Student: The target is competence protein ComEA from Thalassotalea.

Target sequence: MKIKTLVILTALLSFNTIADDIVSKEPTSTNQAIETKVALNNADVQQLSTLKGIGTKKAQAIILYREQIGQFSSIDDLLNVKGIGKKILVDNQAHLTL

Starting binder sequence: PTLVDVYRRLSSPIAKTAFFRAFNAVNDDDDGDDGDSDADIARRVLDKLRDIARSAGPDVAAQIEEAITALLEFLHQ

Predicted starting complex, target first:
């Protein structure tokens, strides 16, 4: 179990869900509802494929890159994935979390 | 199964790295169109792996054979 990875992801989500509404940390805007954010460090091919401009090929590229580096440290790390340019990042960043 | 599953089953680090590089080469030439099936992608990755193996010399090529075999199994399932 990647305790460090879980803690990072949990810290982001915990600040959103544990106590209450957290305003000091994004993605607080999405905790209030059934928002379909895609978690870069946990998403599978199917979940990543729901993103605009990202189909099965790009979704697999994202996961393979994640496997090579261990985990994403920032949503901007997607720019390092072949086939993922700034346009795709901007179009999807509101639907992405770590 | 996905191509990620194929990658994850590889035991050789050289095979994994070659697979990753081949996959990136396939993905890099398709900026906004991602309608290809997993089988089409696998065939393109296979072609790239064979190209890499052909230029790499025999020791590296032997390691890449694991990835080639795994893709052939994927395509025949």
């Amino acid at each position: 179990m990647k305790i460090k990875t879980l803690v990072i992801l949990t810290a982001l989500l915990s600040f959103n869900t544990i106590a209450d509404d957290i305003v000091s940390k994004e993605p607080t805007s999405t905790n209030q509802a059934i928002e379909t954010k895609v978690a870069l460090n946990n998403a599978d091919v199917q979940q990543l494929s729901t993103l605009k401009g990202i189909g099965t090929k790009k979704a697999q590229a994202i996961i393979l890159y994640r496997e090579q580096i261990g985990q994403f440290s920032s949503i901007d790390d997607l720019l390092n994935v072949k086939g993922i340019g700034k346009k795709i990042l901007v179009d999807n960043q509101a639907h992405l979390t770590l | 199964p996905t191509l990620v599953d194929v990658y994850r089953r590889l035991s050789s680090p050289i095979a994994k790295t070659a697979f990753f590089r081949a996959f990136n080469a396939v993905n890099d030439d398709d900026d906004g169109d991602d309608g290809d099936s997993d089988a089409d992608i696998a065939r393109r990755v296979l072609d790239k792996l064979r190209d890499i193996a052909r230029s790499a010399g025999p020791d590296v090529a032997a390691q890449i054979e694991e990835a080639i075999t795994a893709l052939l199994e994927f395509l025949h399932q």

Tutor: All structures and binding outcomes here are computed by a model rather than measured.

Student: How does I41L in the binder change affinity for the target?

Tutor: It probably raises it, according to the prediction. In the binder's third helix, leucine rests against target K57 just as isoleucine does, while binder D30 stops nestling against that lysine. These contacts don't explain the gain. I41L is kept, making this design our baseline.

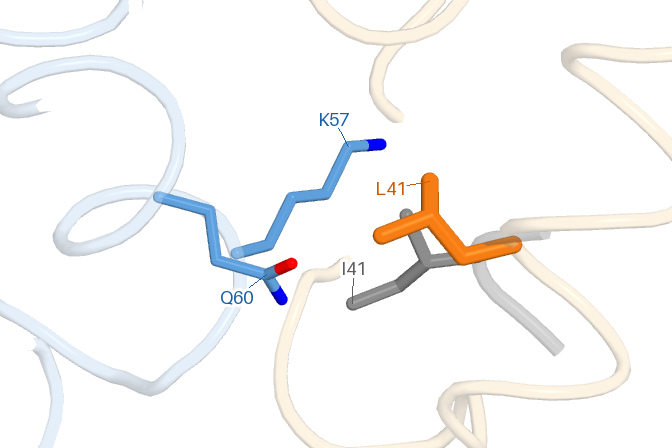
I41L beside target K57 and Q60, with the old side chain gray, the new one orange and target residues blue. Dashes in these pictures mark polar contacts in a single prediction; a bond that most other predictions lack is treated as absent in the text.

Student: Does N24Q improve binding?

Tutor: No, it's predicted to be roughly neutral. In the binder's second helix, N24 only grazes target K82, and the longer glutamine makes fuller contact. Binder D30 also settles against target K57 again, but the extra contact brings no clear benefit, so N24 stays.

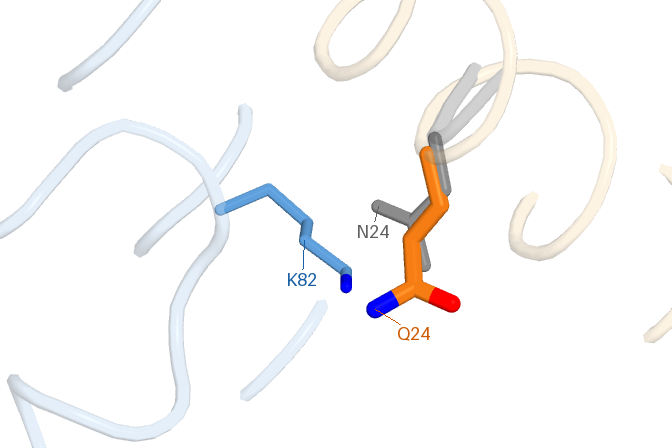
N24Q beside target K82.

Student: If the V4F variant were made, would it lose grip on the target?

Tutor: Yes, its grip is expected to loosen greatly. V4, in the binder's first helix, fits against target Q60, I63 and L64. With phenylalanine, the model cannot place the binder reliably. The ring may be too bulky for that space, and valine stays.

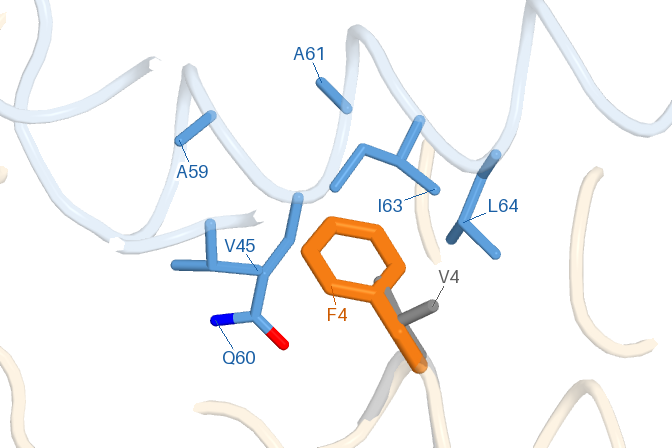
V4F laid onto the baseline pose, with target V45, A59, Q60, A61, I63 and L64.

Student: Is the F20D variant likely to gain or lose affinity?

Tutor: It's predicted to lose a great deal. F20, in the binder's second helix, lies across target L64, Y65 and Q68. Aspartate touches only Q68, hydrogen bonding to it, while binder Y7 loses its own bond to Q68. A small charged group presumably cannot replace the ring's cover of this largely nonpolar patch, so F20 remains.

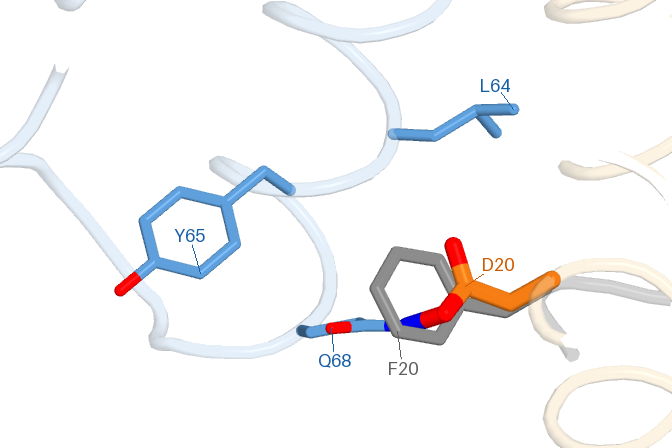
F20D beside target L64, Y65 and Q68.

Student: True or false: the F23Y/R44W variant and the baseline bind about equally?

Tutor: True, as modelled. F23, in the binder's second helix, contacts target Q60, A61 and L64. Tyrosine keeps the latter two and hydrogen bonds to the backbone of target K57. In the third helix, R44W removes a positive charge near that lysine, but tryptophan finds no lasting partner, and binder N27 loses contact with K57. Gains and losses may cancel, and neither change is kept.

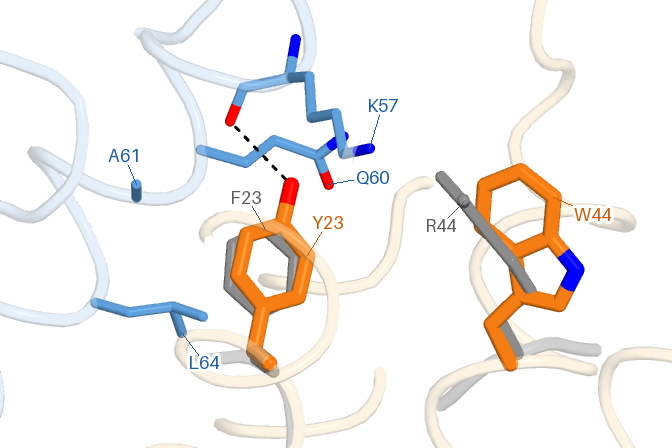
F23Y/R44W with target K57, Q60, A61 and L64.

Student: In terms of binding, is F23W/D30T an improvement or a regression?

Tutor: A predicted regression. Tryptophan meets the same target residues as phenylalanine, Q60, A61 and L64. In the binder's loop, D30T trades a salt bridge with target K57 for a hydrogen bond. Either the lost charge pairing or the larger ring could be responsible, and both changes are dropped.

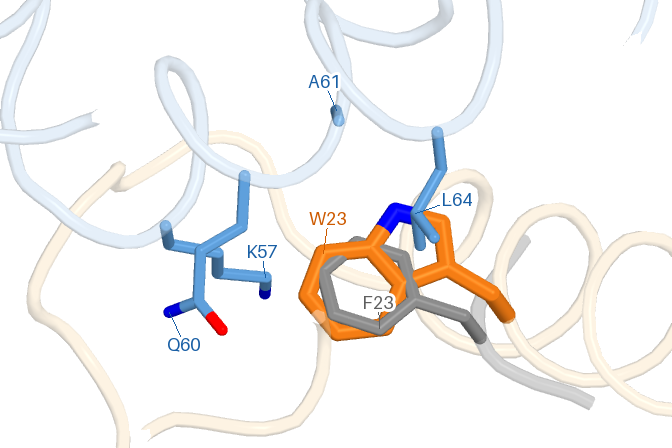
F23W beside target K57, Q60, A61 and L64.

Student: How does Y7F change affinity?

Tutor: It lowers the predicted affinity. From the binder's first helix, either ring leans on target L64 and E67, but only tyrosine has the hydroxyl that hydrogen bonds to target Q68. That group is the sole chemical difference, so the bond seems to matter. Y7 stays.

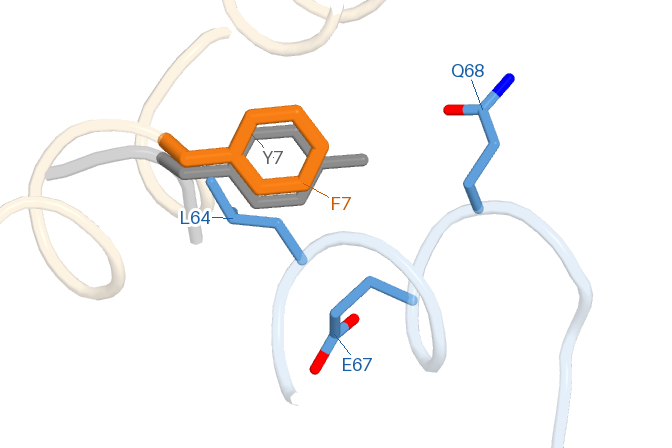
Y7F beside target L64, E67 and Q68.

Student: Does K16Y/V26D improve binding?

Tutor: No, it makes predicted binding far worse. Both positions lie in the binder's second helix, where K16 brushes target Q68 and V26 brushes target K57. The variant has no trustworthy bound arrangement, and those light contacts don't explain so large a loss. Aspartate might unsettle the binder's fold, but the two changes can't be separated, and neither is kept.

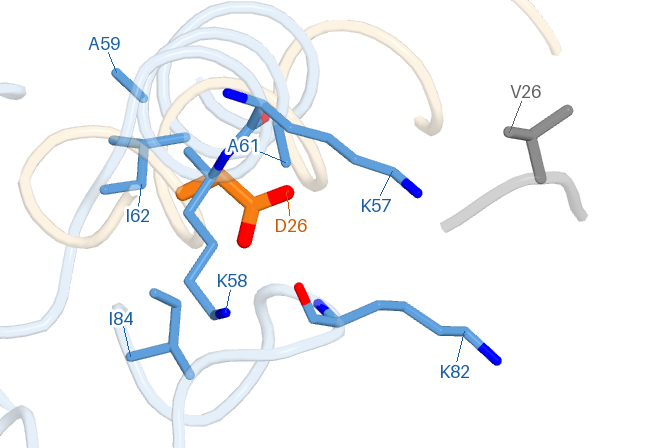
V26D laid onto the baseline pose, with target K57, K58, A59, A61, I62, K82 and I84.

Student: Would a Y7F/D36P variant lose grip on the target?

Tutor: Yes, its modelled grip loosens. Binder F7 again keeps contact with target L64 and E67 but lacks the bond to Q68. In the binder's loop, position 36 only skims target K57 before and after, though binder D30 loses its salt bridge to that lysine. Y7F is unfavorable alone, so proline's share is unclear. The baseline stands.

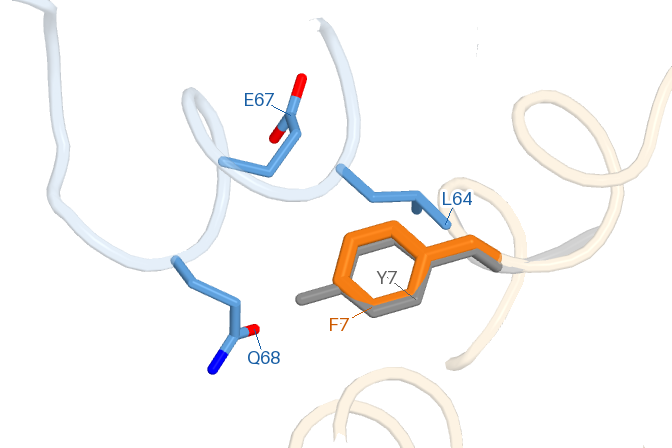
Y7F with target L64, E67 and Q68.

Student: Assess whether D38N/D51R is likely to gain or lose affinity.

Tutor: It's likely to gain, by the prediction. Both sit in the binder's third helix. Position 38 hydrogen bonds to target Q60 as either aspartate or asparagine, and position 51 has no persistent target contact in either form. The contacts leave the gain unexplained, although reducing the negative charge of this acidic binder might help. Both changes join I41L in the baseline.

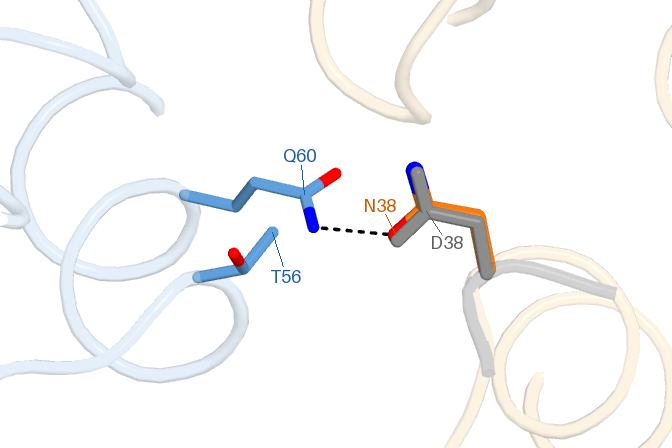
D38N beside target T56 and Q60.

Student: True or false: the D36N variant and this baseline bind about equally?

Tutor: True, their computed binding is about equal. In the binder's loop, D36 makes only glancing contact with target K57, and asparagine makes none that lasts. There seems to be little to lose here in this design, and D36 stays.

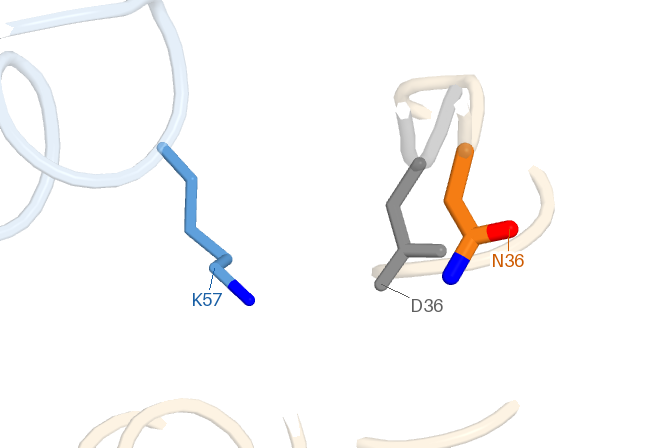
D36N with target K57.

Student: Is K16R an improvement or a regression over the baseline?

Tutor: Neither; it's predicted to perform on par. Lysine and arginine both carry a positive charge, and at binder position 16 both scarcely reach target Q68. That fits a position at the edge of the interface. K16 is retained.

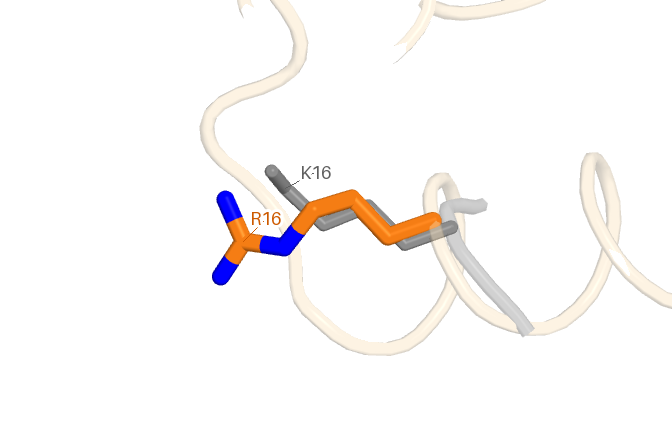
K16R, with no target residue close enough to be drawn.

Student: How does L3S/D28E change affinity?

Tutor: It's expected to lower it sharply. In the binder's first helix, position 3 hydrogen bonds to target Q60 through its backbone, which serine also does. In the second helix, E28 preserves the salt bridge to target K82 but loses the close fit that D28 has against it. That hardly accounts for the size of the drop. Leucine may also support the binder's fold, but neither change is tested alone, and both are discarded.

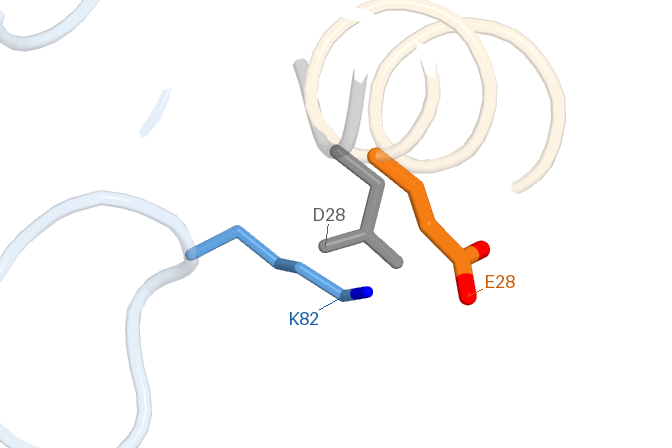
D28E beside target K82.

Student: Does Y7F/F23I improve binding?

Tutor: No, computed binding becomes far worse. In the baseline, binder Y7 meets target L64, E67 and Q68, while binder F23 covers target Q60, A61 and L64. The model finds no dependable placement for the variant. Y7F alone costs less in an earlier baseline, which suggests that replacing the ring at 23 with a smaller, branched side chain adds harm. Both original residues stay.

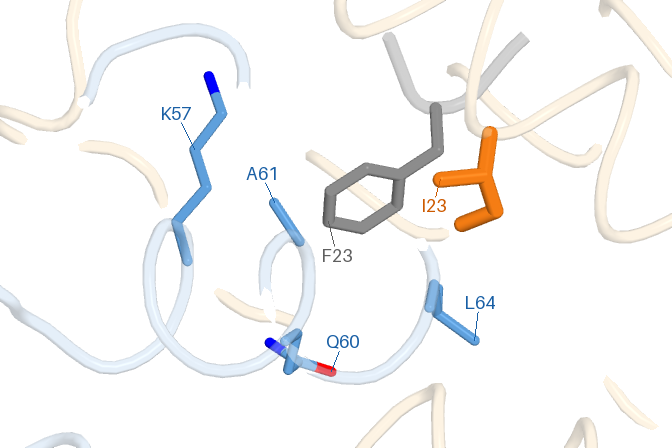
F23I with target K57, Q60, A61 and L64.

Student: If V4F were made in the current baseline, would it lose grip?

Tutor: Yes, its predicted grip again loosens greatly. Binder V4 still sits against target Q60, I63 and L64, and phenylalanine again leaves the binder's position uncertain. Seeing this in two backgrounds strengthens the inference that space is limited, so V4 remains.

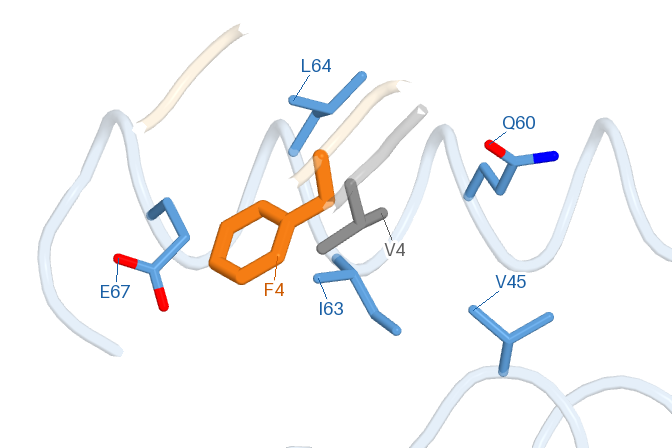
V4F laid onto the baseline pose, with target V45, Q60, I63, L64 and E67.

Student: Is T2N/D31P likely to gain or lose affinity?

Tutor: It's predicted to gain. Near the binder's N terminus, asparagine touches target Q60 as threonine does. In the loop after the second helix, D31 has no stable target contact, whereas proline lightly meets target K57 and K58. Binder F23 also gains contact with K57, and the backbone of binder D30 hydrogen bonds to it. Proline may hold the loop in a helpful shape, though the credit belongs to the pair. Both enter the baseline.

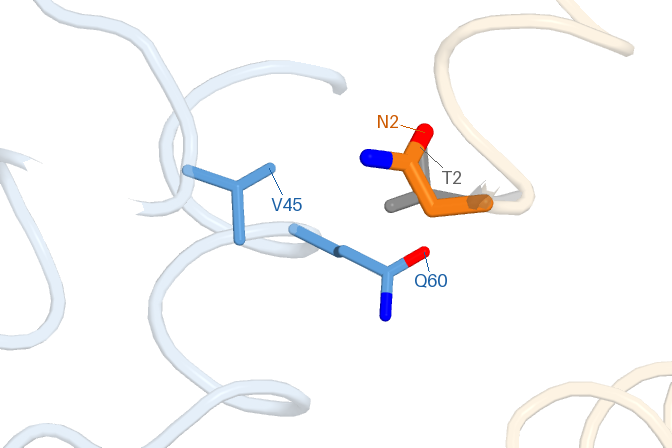
T2N with target V45 and Q60.

Student: True or false: the N27V variant and the baseline bind about equally?

Tutor: False; the variant is predicted to bind better. In the binder's second helix, N27 contacts target K57, while valine contacts both K57 and K82. Lysine has a long hydrocarbon stem, which plausibly suits a nonpolar neighbor. Binder D30 and D36 also gain salt bridges to K57, although binder R44 now brings its positive charge close to that lysine. N27V is carried forward.

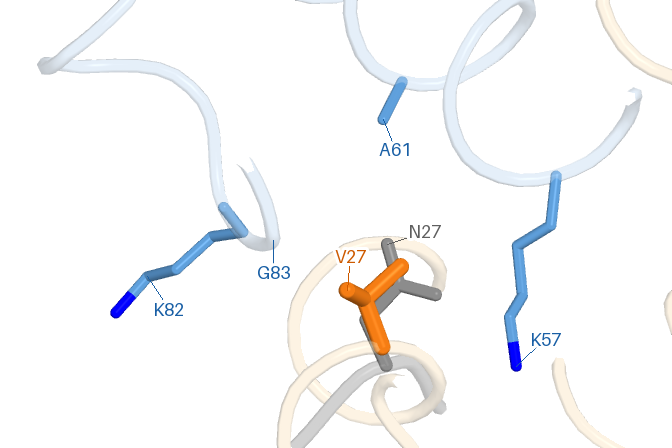
N27V with target K57, A61, K82 and G83.

Student: For binding, is V27D/P31D an improvement or a regression?

Tutor: A regression, as modelled. Neither aspartate holds a target contact, so binder position 27 lets go of target K57 and K82, and position 31 no longer brushes K57 and K58. Binder D30 loses its backbone hydrogen bond and salt bridge to K57, and binder F19 comes away from target L64. A new backbone hydrogen bond from binder N24 to K82 and a contact from binder V26 to K57 apparently don't compensate. Placing acids near lysines doesn't guarantee salt bridges, and V27 and P31 stay.

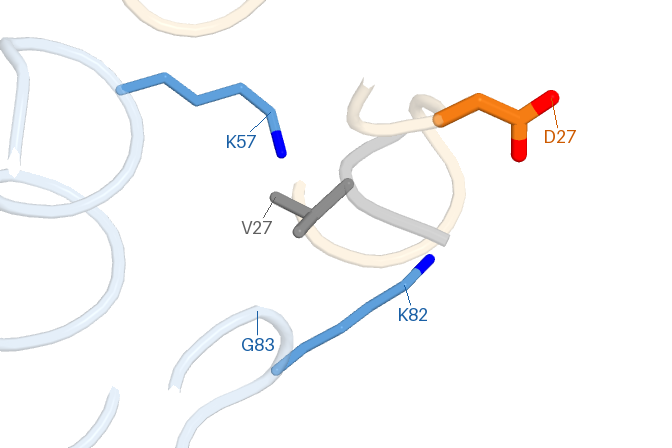
V27D with target K57, K82 and G83.

Student: How does T17H/N24Q change affinity?

Tutor: It probably leaves it unchanged, by the prediction. In the binder's second helix, T17 just grazes target Q68, while histidine hydrogen bonds to it. Position 24 rests against target K82 either way. The new bond may do little more than replace one to water, and neither change is kept.

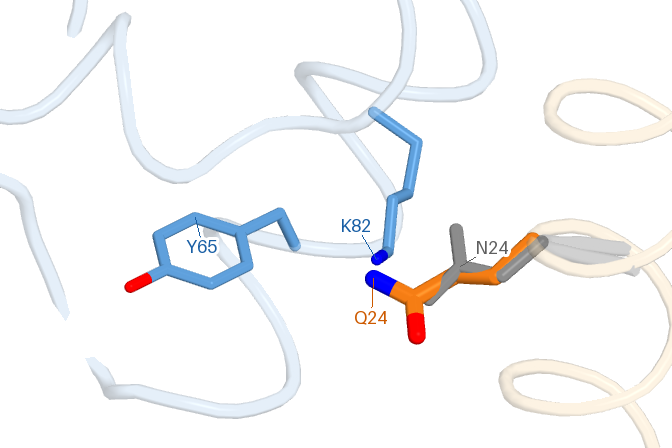
N24Q beside target Y65 and K82.

Student: Which design is best overall?

Tutor: The one carrying T2N/N27V/D31P/D38N/I41L/D51R. It is predicted to bind far better than the starting design, and its interface is modelled with confidence.

Its sequence is: PNLVDVYRRLSSPIAKTAFFRAFNAVVDDDPGDDGDSNADLARRVLDKLRRIARSAGPDVAAQIEEAITALLEFLHQ

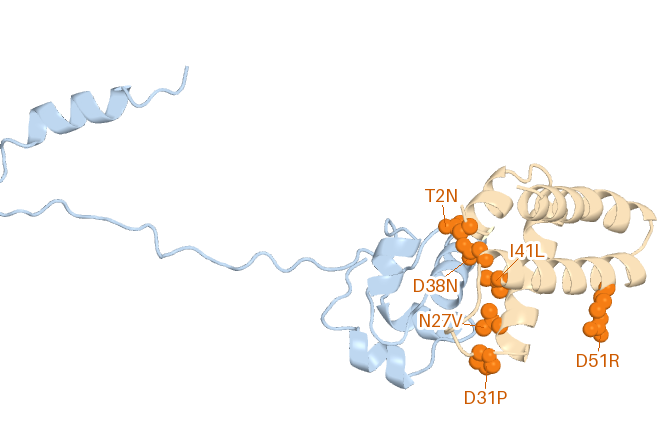
The whole final complex, with the target pale blue, the binder pale orange and side chains that differ from the start as orange spheres.

Student: What does this target want from a binder?

Tutor: The predictions favor nonpolar cover for the target helix around L64. On the binder, that means a compact valine at 4 and aromatic rings at 7, 20 and 23. Position 7 prefers tyrosine, whose hydroxyl reaches target Q68. Phenylalanine serves at 20 and 23, with tyrosine at 23 tolerated alongside R44W. Around this patch, binder R8 pairs with target E67, while binder N38 and the backbone of L3 hydrogen bond to target Q60.

At target K57 and K82, the predictions favor nonpolar contact combined with well placed acids. Binder V27 touches both lysines and L41 touches K57, while binder D28 forms a salt bridge with K82, and D30 and D36 do so with K57. In the final loop, binder D33 also hydrogen bonds to the target backbone from G55 to K58, though no design tests it. T2N/D31P and D38N/D51R are favored as pairs, with individual contributions unknown.

The predictions argue against a bulky ring at binder position 4, aspartate at 20 and removing the hydroxyl at 7. They also disfavor F23W/D30T and V27D/P31D, and strongly disfavor K16Y/V26D, L3S/D28E and Y7F/F23I, so even positions with little side chain contact to the target call for care.